Target, the 10 kDa chaperonin from Rhodospirillales (possibly one domain of it): MAIAERVIFQPYVEAKRGGGVKPGLPVACRSPEDGQRRAEKAMAGGMIVGGHVVRIMADEDAGDYGEPEFLHVYGRVPEAA

Starting binder, a nanobody: DVQLVESGGGLVQPGGSLRLSCAASGFTILYYSTGWFRQAPGKEREFIGAIMGMINEEFYAVSVKGRFTISRDNSKNTLYLQMNSLRPEDTAVYYCAARNGYSGLSVSGGAYWGQGTLVTVSS

The two are predicted to dock like this:
Amino acid sequence: MAIAERVIFQPYVEAKRGGGVKPGLPVACRSPEDGQRRAEKAMAGGMIVGGHVVRIMADEDAGDYGEPEFLHVYGRVPEAA
Amino acid sequence: DVQLVESGGGLVQPGGSLRLSCAASGFTILYYSTGWFRQAPGKEREFIGAIMGMINEEFYAVSVKGRFTISRDNSKNTLYLQMNSLRPEDTAVYYCAARNGYSGLSVSGGAYWGQGTLVTVSS
């Protein structure tokens, strides 16, 4: 049993069906600062409309994970957060 | 009216492959934590893998990592489980599950479950 920290940059792109956003491919990050750097670069590049930098504590063997910690929010993100 | 309906189960030879589908209605699969569990006769329900809600991050049990892959088709509001290199010990009823929010599917109730689809791996 191993509890692991994952730091993820989750980008969001424009959804096609009448607005809103959908998640793109998550990016594993070495640290919260790495996540922030990646998110800022992606936002500046114009390829995404928003993003989250998230910390997740997970037990991968059990598929059990606590509530993610949202470290940074950029631009447009899904309403249901 | 949250509903989850699994399909695609059947009989398959060891080493074979099978893809299960879970059609969701009453919610948008993109915003839910969704995943797969299985239950062999006489055993407790066992976690297989999940996709975390809006984070789109995937988690897998060690017993299936590298052999099973979860995916979603948002246009069809459907979750999939691709099972490769099947073994007799993979024989079970497979269930899809969904939970509003970000927490794990095994955390304190509140998950919705499908009816299950039987996968039998036998020579």
């Amino acid at each position: 049993m191993a509890i692991a920290e994952r730091v993820i940059f989750q980008p969001y792109v424009e959804a096609k069906r009448g607005g809103g956003v959908k998640p793109g491919l998550p990016v594993a990050c070495r640290s919260p600062e790495d996540g922030q750097r990646r998110a800022e670069k992606a936002m500046a590049g114009g390829m995404i409309v928003g993003g989250h930098v998230v910390r997740i504590m997970a037990d991968e063997d059990a598929g059990d994970y606590g509530e993610p910690e949202f470290l940074h929010v950029y631009g447009r993100v899904p309403e249901a957060a | 009216d949250v509903q989850l309906v699994e399909s695609g189960g059947g009989l398959v030879q060891p080493g074979g492959s099978l893809r299960l589908s879970c059609a969701a209605s009453g919610f948008t699969i993109l915003y839910y934590s969704t995943g797969w569990f299985r239950q062999a006769p006489g055993k407790e329900r066992e976690f297989i893998g999940a996709i975390m809600g809006m984070i789109n991050e995937e988690f897998y049990a060690v017993s299936v990592k590298g052999r099973f892959t979860i995916s979603r088709d948002n246009s069809k509001n459907t979750l999939y489980l691709q099972m490769n290199s099947l073994r007799p010990e993979d024989t079970a009823v497979y269930y899809c599950a969904a939970r509003n929010g970000y927490s794990g599917l095994s955390v304190s109730g509140g998950a919705y479950w499908g009816q299950g689809t039987l996968v039998t791996v036998s020579s």

The site combines target strands carrying Arg6, Ile8, Gln10, Pro23, Val54, Ile56 and Phe70 with an acidic loop around Tyr65 and a tail running from Pro78 to Ala81. The nanobody lays CDR2 across the strands, with further contacts from CDR1, CDR3 and the framework. Numbering is sequential along each chain and follows no antibody scheme. None of these binders has been made or tested; all structures and outcomes are computed.

## Trial 1: Ile55→Met

Binder Ile55, in CDR2, rests against target Val54 and Phe70. Introduce Ile55→Met and what you get is a predicted decline in binding. The variant cannot be placed reliably, so its contacts are unknown. In these surroundings, compact, branched isoleucine may fit better than flexible methionine.

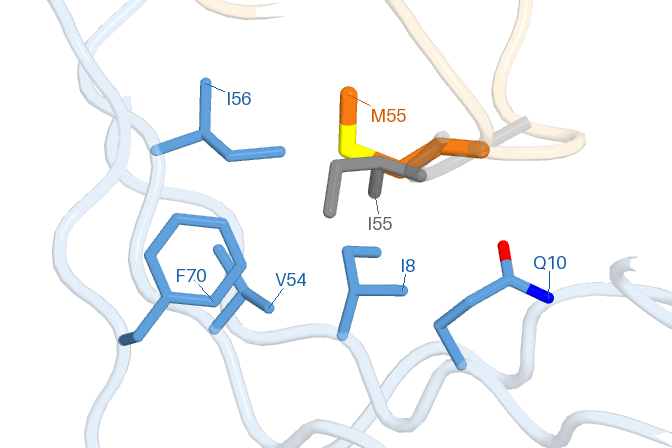
Ile55→Met overlaid on the earlier pose, with the old side chain gray, the new one orange, and target residues including Val54 and Phe70 blue. Only one of the repeated predictions is pictured each time, with dashes for its possible hydrogen bonds; some don't hold up in repeat predictions, and the text doesn't count them.

## Trial 2: Gly53→Ile

Gly53 in CDR2 has no consistent contact with the target. Gly53→Ile, compared with the working design, is predicted to reduce affinity. No dependable binding geometry emerges. The loop may need glycine's backbone freedom, or lack room for a side chain here.

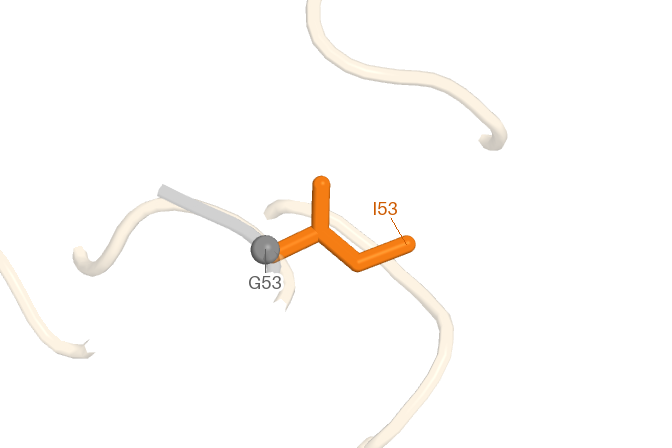
Gly53→Ile, with no target residue near enough to draw.

## Trial 3: Ile55→Asn

This mutation puts a polar amide where binder Ile55 meets target Val54 and Phe70. In the Ile55→Asn variant, modelled binding is weaker than in the working design. Its placement is uncertain, but burying an amide against hydrophobic side chains is plausibly costly.

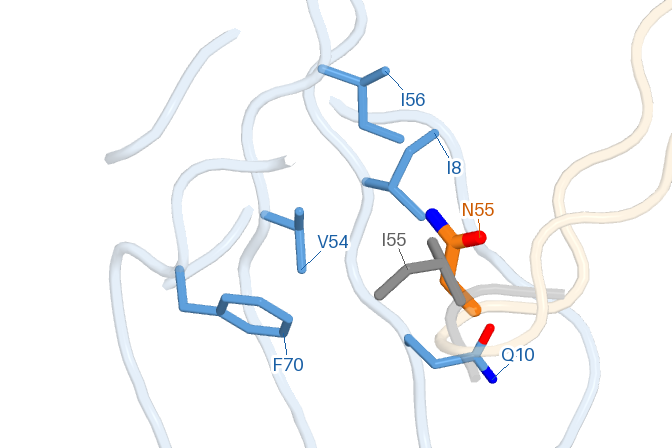
Ile55→Asn overlaid on the earlier pose, near target Gln10, Val54 and Phe70.

## Trial 4: Gly104→Tyr

Gly104 in CDR3 hydrogen-bonds to target Tyr65, backbone to backbone. Introduce Gly104→Tyr and predicted binding declines. The complex is too uncertain to assign contacts, though a bulky ring could keep the two backbones apart.

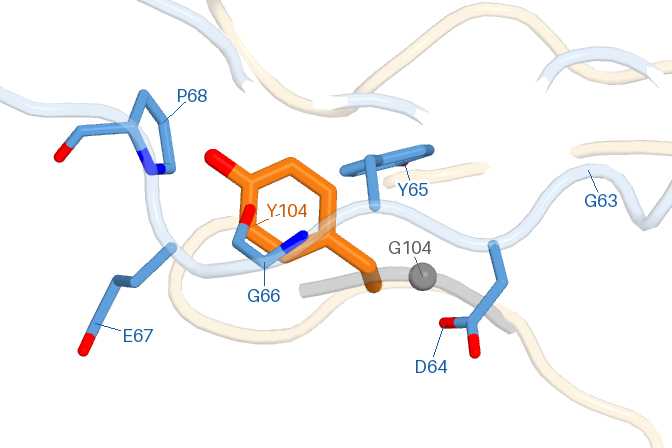
Gly104→Tyr overlaid on the earlier pose, beside target Gly63 through Pro68.

## Trial 5: Met52→Thr

Met52 in CDR2 nestles among target Ile56, Tyr65 and Pro68. Met52→Thr is predicted to lower affinity relative to the working design. There is no trustworthy pose to inspect; threonine is probably too short and polar to fill this hydrophobic space.

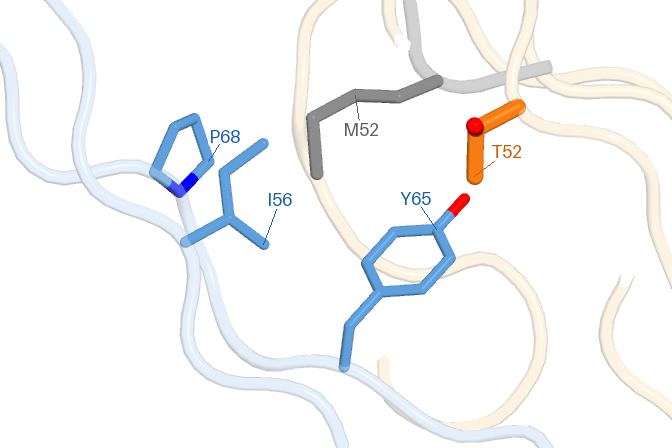
Met52→Thr with target Ile56, Tyr65 and Pro68.

## Trial 6: Ser33→Arg

Ser33 in CDR1 hydrogen-bonds to target Tyr65. In the Ser33→Arg variant, computed binding is about as strong as in the working design, and the mutation is not kept. Arginine lies against Tyr65 and bonds to its backbone, and binder Ile55 reaches target Gln10. However, binder Asn56 loses its bond to target Gly24, and binder Lys65 nears the like charge of target Arg6. The gains and costs may cancel.

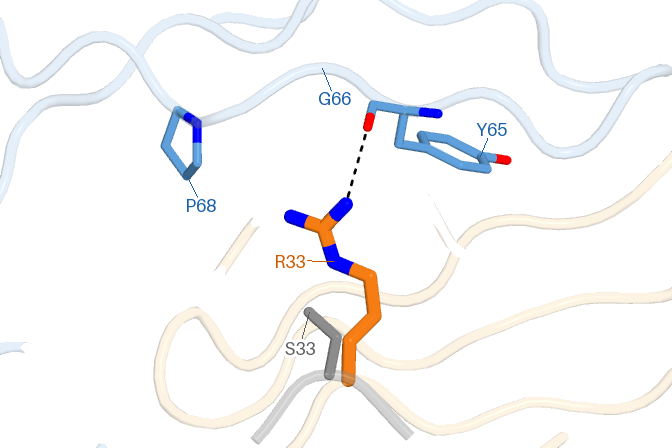
Ser33→Arg with target Tyr65, Gly66 and Pro68.

## Trial 7: Met54→Ser + Ile55→Arg + Asn56→Leu

In CDR2, Met54 touches target Pro78, Ile55 covers target Val54 and Phe70, and Asn56 hydrogen-bonds to target Gln10 and Gly24. Introduce all three mutations and the result is a predicted drop in binding, with no reliable pose. A charge on the hydrophobic patch is one possible cause, but the effects cannot be separated.

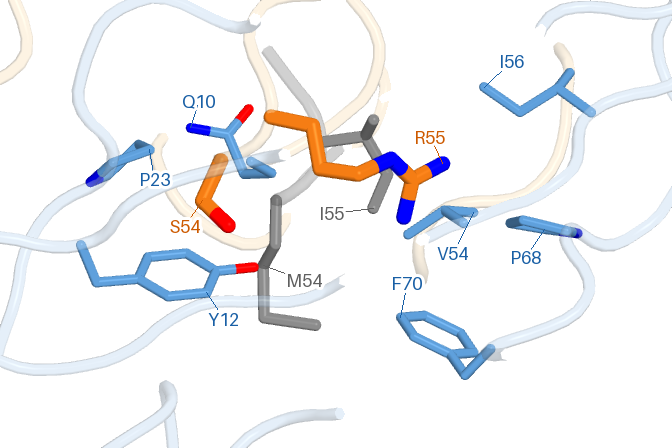
Met54→Ser + Ile55→Arg overlaid on the earlier pose, near target Tyr12, Val54 and Phe70.

## Trial 8: Ser103→Gly

Ser103 in CDR3 only grazes target Tyr65 and Glu67. Ser103→Gly is predicted to enhance affinity, and it joins the working design. Glycine itself makes little contact, but binder Arg99 gains a salt bridge to target Glu67 and binder Ala50 meets target Tyr65. A smaller, more flexible residue may let the binder settle against the acidic loop, outweighing a close approach of binder Lys65 to target Arg6.

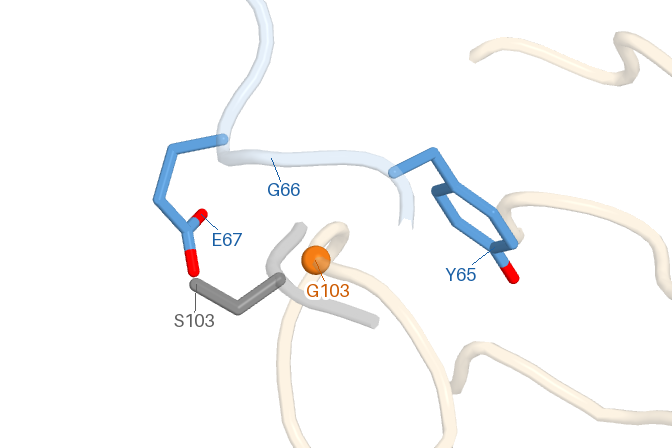
Ser103→Gly with target Tyr65, Gly66 and Glu67.

## Trial 9: Ile55→Met

With Gly103 in place, binder Ile55 still sits on target Val54 and Phe70. In this Ile55→Met variant, predicted binding is far weaker than in the working design. No credible pose is available to explain the loss; the CDR3 change evidently does not help methionine fit.

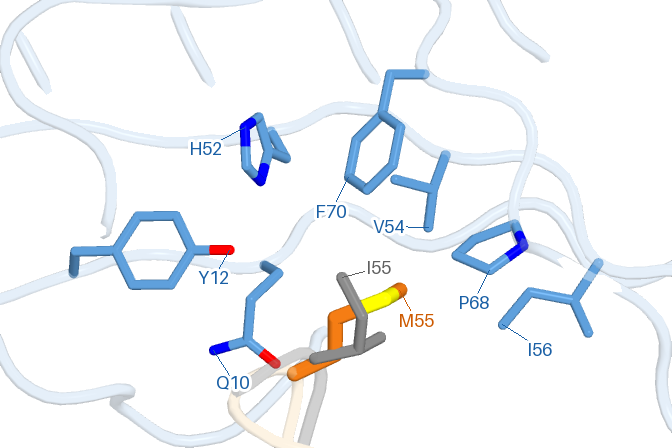
Ile55→Met overlaid on the earlier pose, near target His52, Val54 and Phe70.

## Trial 10: Tyr31→Arg

Tyr31 in CDR1 leans on target Ala81. Introduce Tyr31→Arg and you get a predicted improvement in binding, so the mutation is carried forward. Arginine hydrogen-bonds to the backbone of target Glu79, and binder Ile55 gains contact with target Gln10. A long, positive hydrogen-bond donor plausibly suits the acidic tail.

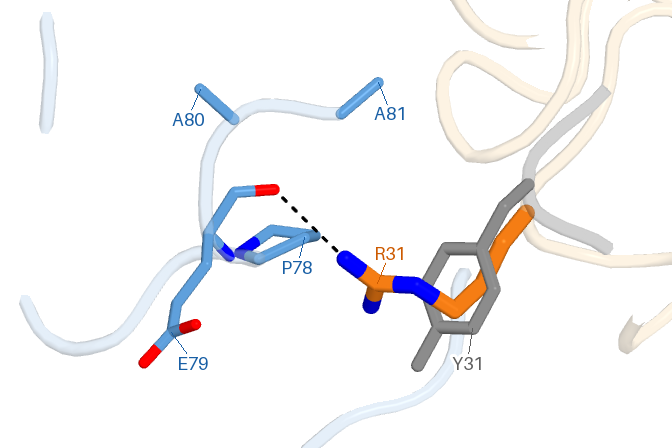
Tyr31→Arg with target Pro78 through Ala81.

## Trial 11: Met54→Arg

Binder Met54 now touches target Tyr12, Val21, Lys22, Pro23 and Pro78. Met54→Arg, compared with the working design, is predicted to reduce affinity sharply. The new residue bonds through its backbone to target Tyr12 and also to the backbone of target Glu79, while binder Arg31 loses its own bond there. The two arginines may compete for the tail and repel each other, and giving up methionine's packing may add to the cost.

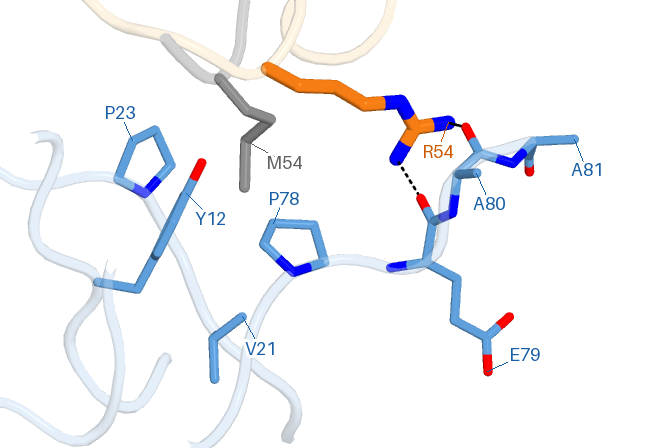
Met54→Arg with target Tyr12, Pro23, Pro78 and Glu79.

## Trial 12: Met52→Tyr + Ile55→Met + Asn56→Leu

Binder Met52 contacts target Ile56, Tyr65 and Pro68; binder Ile55 contacts Gln10, Val54 and Phe70; and binder Asn56 engages Gln10, Pro23, Gly24 and Pro26. In the triple variant, modelled binding is much weaker than in the working design, and its placement is unresolved. Crowding by tyrosine or loss of the amide could contribute, but no single mutation can be blamed.

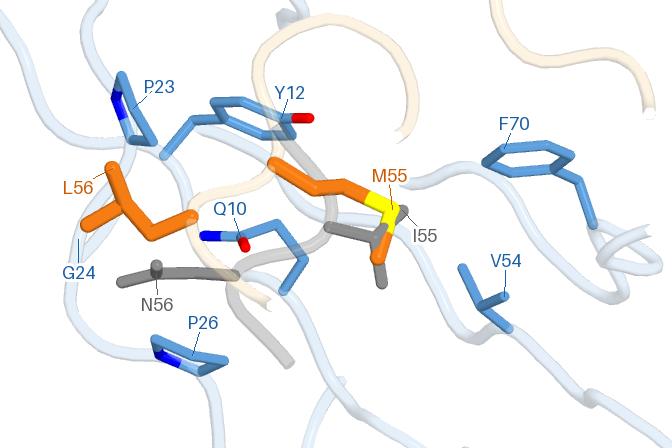
Ile55→Met + Asn56→Leu with target Gln10, Pro23, Val54 and Phe70.

## Trial 13: Arg31→Val + Ile55→Met + Glu57→Ile

Binder Arg31 bonds to the target's Glu79 backbone, and binder Ile55 touches Gln10, Val54 and Phe70. Glu57 in CDR2 forms a salt bridge with target Arg6 and lies against Ile8 and Ile56. Introduce the three mutations together and predicted binding improves; all enter the working design.

Val31 touches target Ala81, Met55 meets target Gln10, His52 and Phe70, and Ile57 sits among target Ile8, Pro26 and Ile56. Binder Asn56 adds a bond to the target's Pro23 backbone, while binder Met54 leaves target Val21 through Pro23. Hydrophobic packing at position 57 may repay the lost salt bridge. Since Ile55→Met alone was unfavorable twice, its companions probably either accommodate it or outweigh its cost.

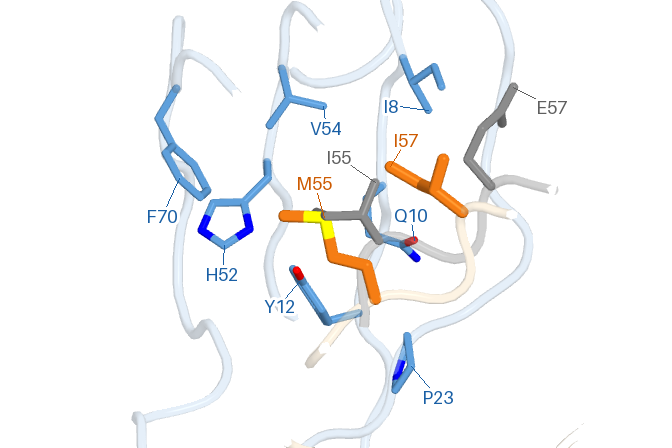
Ile55→Met + Glu57→Ile with target Ile8, Gln10, His52 and Phe70.

## Trial 14: Asn56→His + Gly103→Arg + Gly104→Thr

Binder Asn56 bonds to the backbone of target Pro23 and Gly24. In CDR3, Gly103 skims the acidic loop and Gly104 bonds to target Tyr65. Together, the mutations are predicted to reduce affinity greatly relative to the working design.

His56 keeps the backbone bond to target Gln10 but lacks those to Pro23 and Gly24. Arg103 and Thr104 press against the acidic loop, yet the backbone bond to Tyr65 disappears, as does the salt bridge from binder Arg99 to target Glu67. The added packing seemingly cannot replace these polar links, though each mutation's share is unknown.

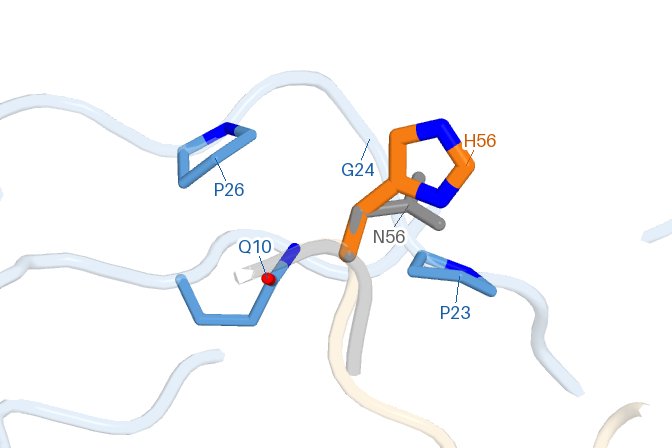
Asn56→His with target Gln10, Pro23, Gly24 and Pro26.

## Trial 15: Asn56→Leu

Binder Asn56 lies against target Pro23 and Pro26 and bonds to Gln10, Pro23 and Gly24. In the Asn56→Leu variant, binding is expected to be weaker than in the working design. Leucine retains the proline packing and the backbone bond to Gln10, but its side chain cannot donate hydrogen bonds, which suggests that the amide matters. Binder Leu30 also loses target Pro23, and binder Gly104 loses its bond to target Tyr65.

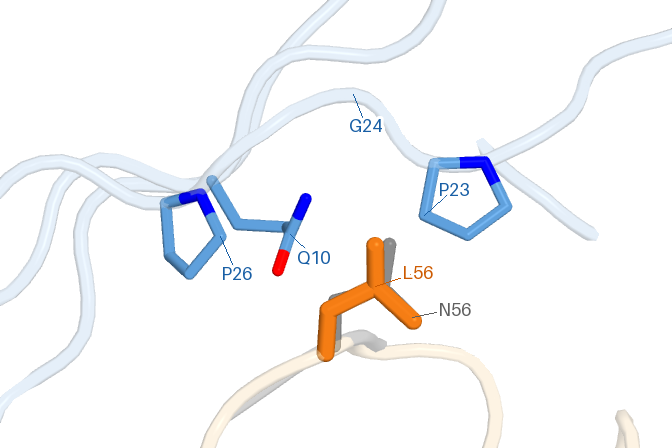
Asn56→Leu with target Gln10, Pro23, Gly24 and Pro26.

## Trial 16: Met54→Arg

Binder Met54 now touches only target Pro78. Introduce Met54→Arg and the result is a predicted gain in binding, so it is kept. Arginine lies along target Pro78 and Glu79 and bonds to the Glu79 backbone.

The reversal from trial 11 probably reflects context. With valine at binder position 31, no rival arginine claims the tail, and methionine has less packing to give up. Binder positions 55 and 57 have changed too, so the cause is not isolated.

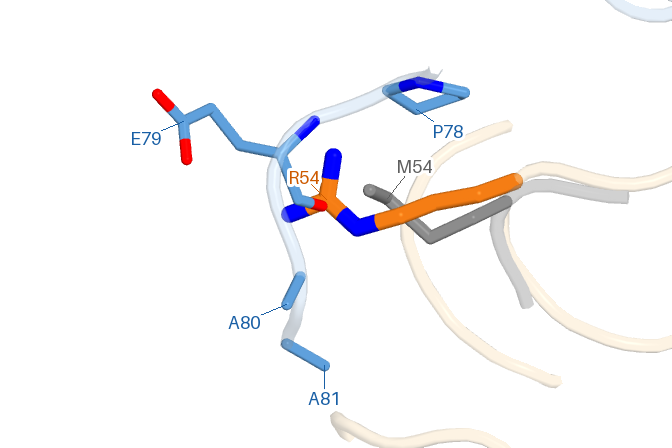
Met54→Arg with target Pro78 through Ala81.

## Trial 17: Phe59→Leu

Phe59 in CDR2 spans target Arg6, Ile56 and Tyr65. Phe59→Leu, compared with the working design, is predicted to cut affinity steeply. Leucine still touches Arg6 and Tyr65 but misses Ile56. Binder Leu30 parts from target Pro23, and binder Val62 from target Asp61. The broad aromatic ring may help seat the whole interface.

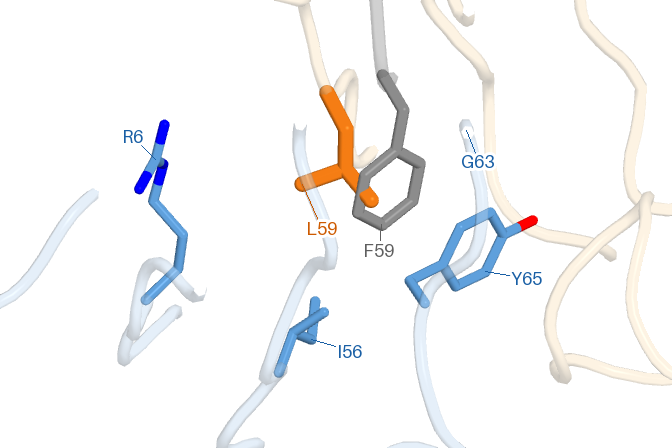
Phe59→Leu with target Arg6, Ile56, Gly63 and Tyr65.

## The final design

The best design comes from trial 16. It differs from the start by Tyr31→Val + Met54→Arg + Ile55→Met + Glu57→Ile + Ser103→Gly, and is predicted to bind far better, with a confidently modelled interface.

Final sequence: DVQLVESGGGLVQPGGSLRLSCAASGFTILVYSTGWFRQAPGKEREFIGAIMGRMNIEFYAVSVKGRFTISRDNSKNTLYLQMNSLRPEDTAVYYCAARNGYGGLSVSGGAYWGQGTLVTVSS

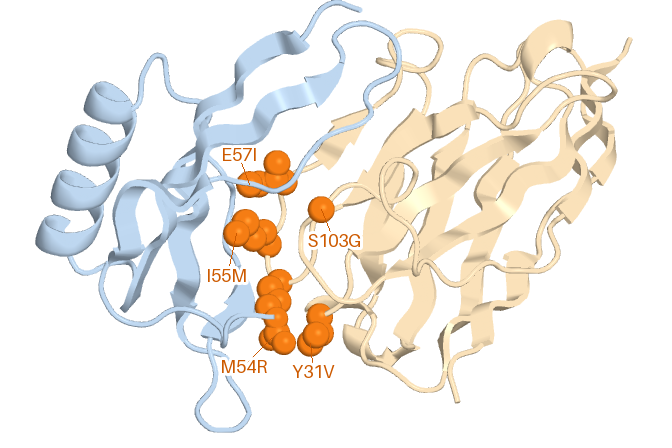
The final complex, with the target pale blue, the binder pale orange, and side chains that differ from the start as orange spheres.

## What this target wants

The predictions favor an interface carried by CDR2, with hydrophobic side chains over the target's strands. Binder Met52 and Phe59 supply length and an aromatic ring against target Ile56 and Tyr65. Binder position 55 favors a nonpolar residue against target Phe70: isoleucine in the early designs, and methionine only when accompanied by Val31 and Ile57. Binder Asn56 provides an amide for the target backbone at Pro23 and Gly24.

At the edges, the predictions favor glycines at binder positions 103 and 104 beside the acidic loop, and a single arginine, at 31 or 54, reaching the backbone of target Glu79. They disfavor arginines at both positions at once, bulk at binder positions 53 or 104, smaller side chains at 52 or 59, a polar residue at 55, and loss of the amide at 56.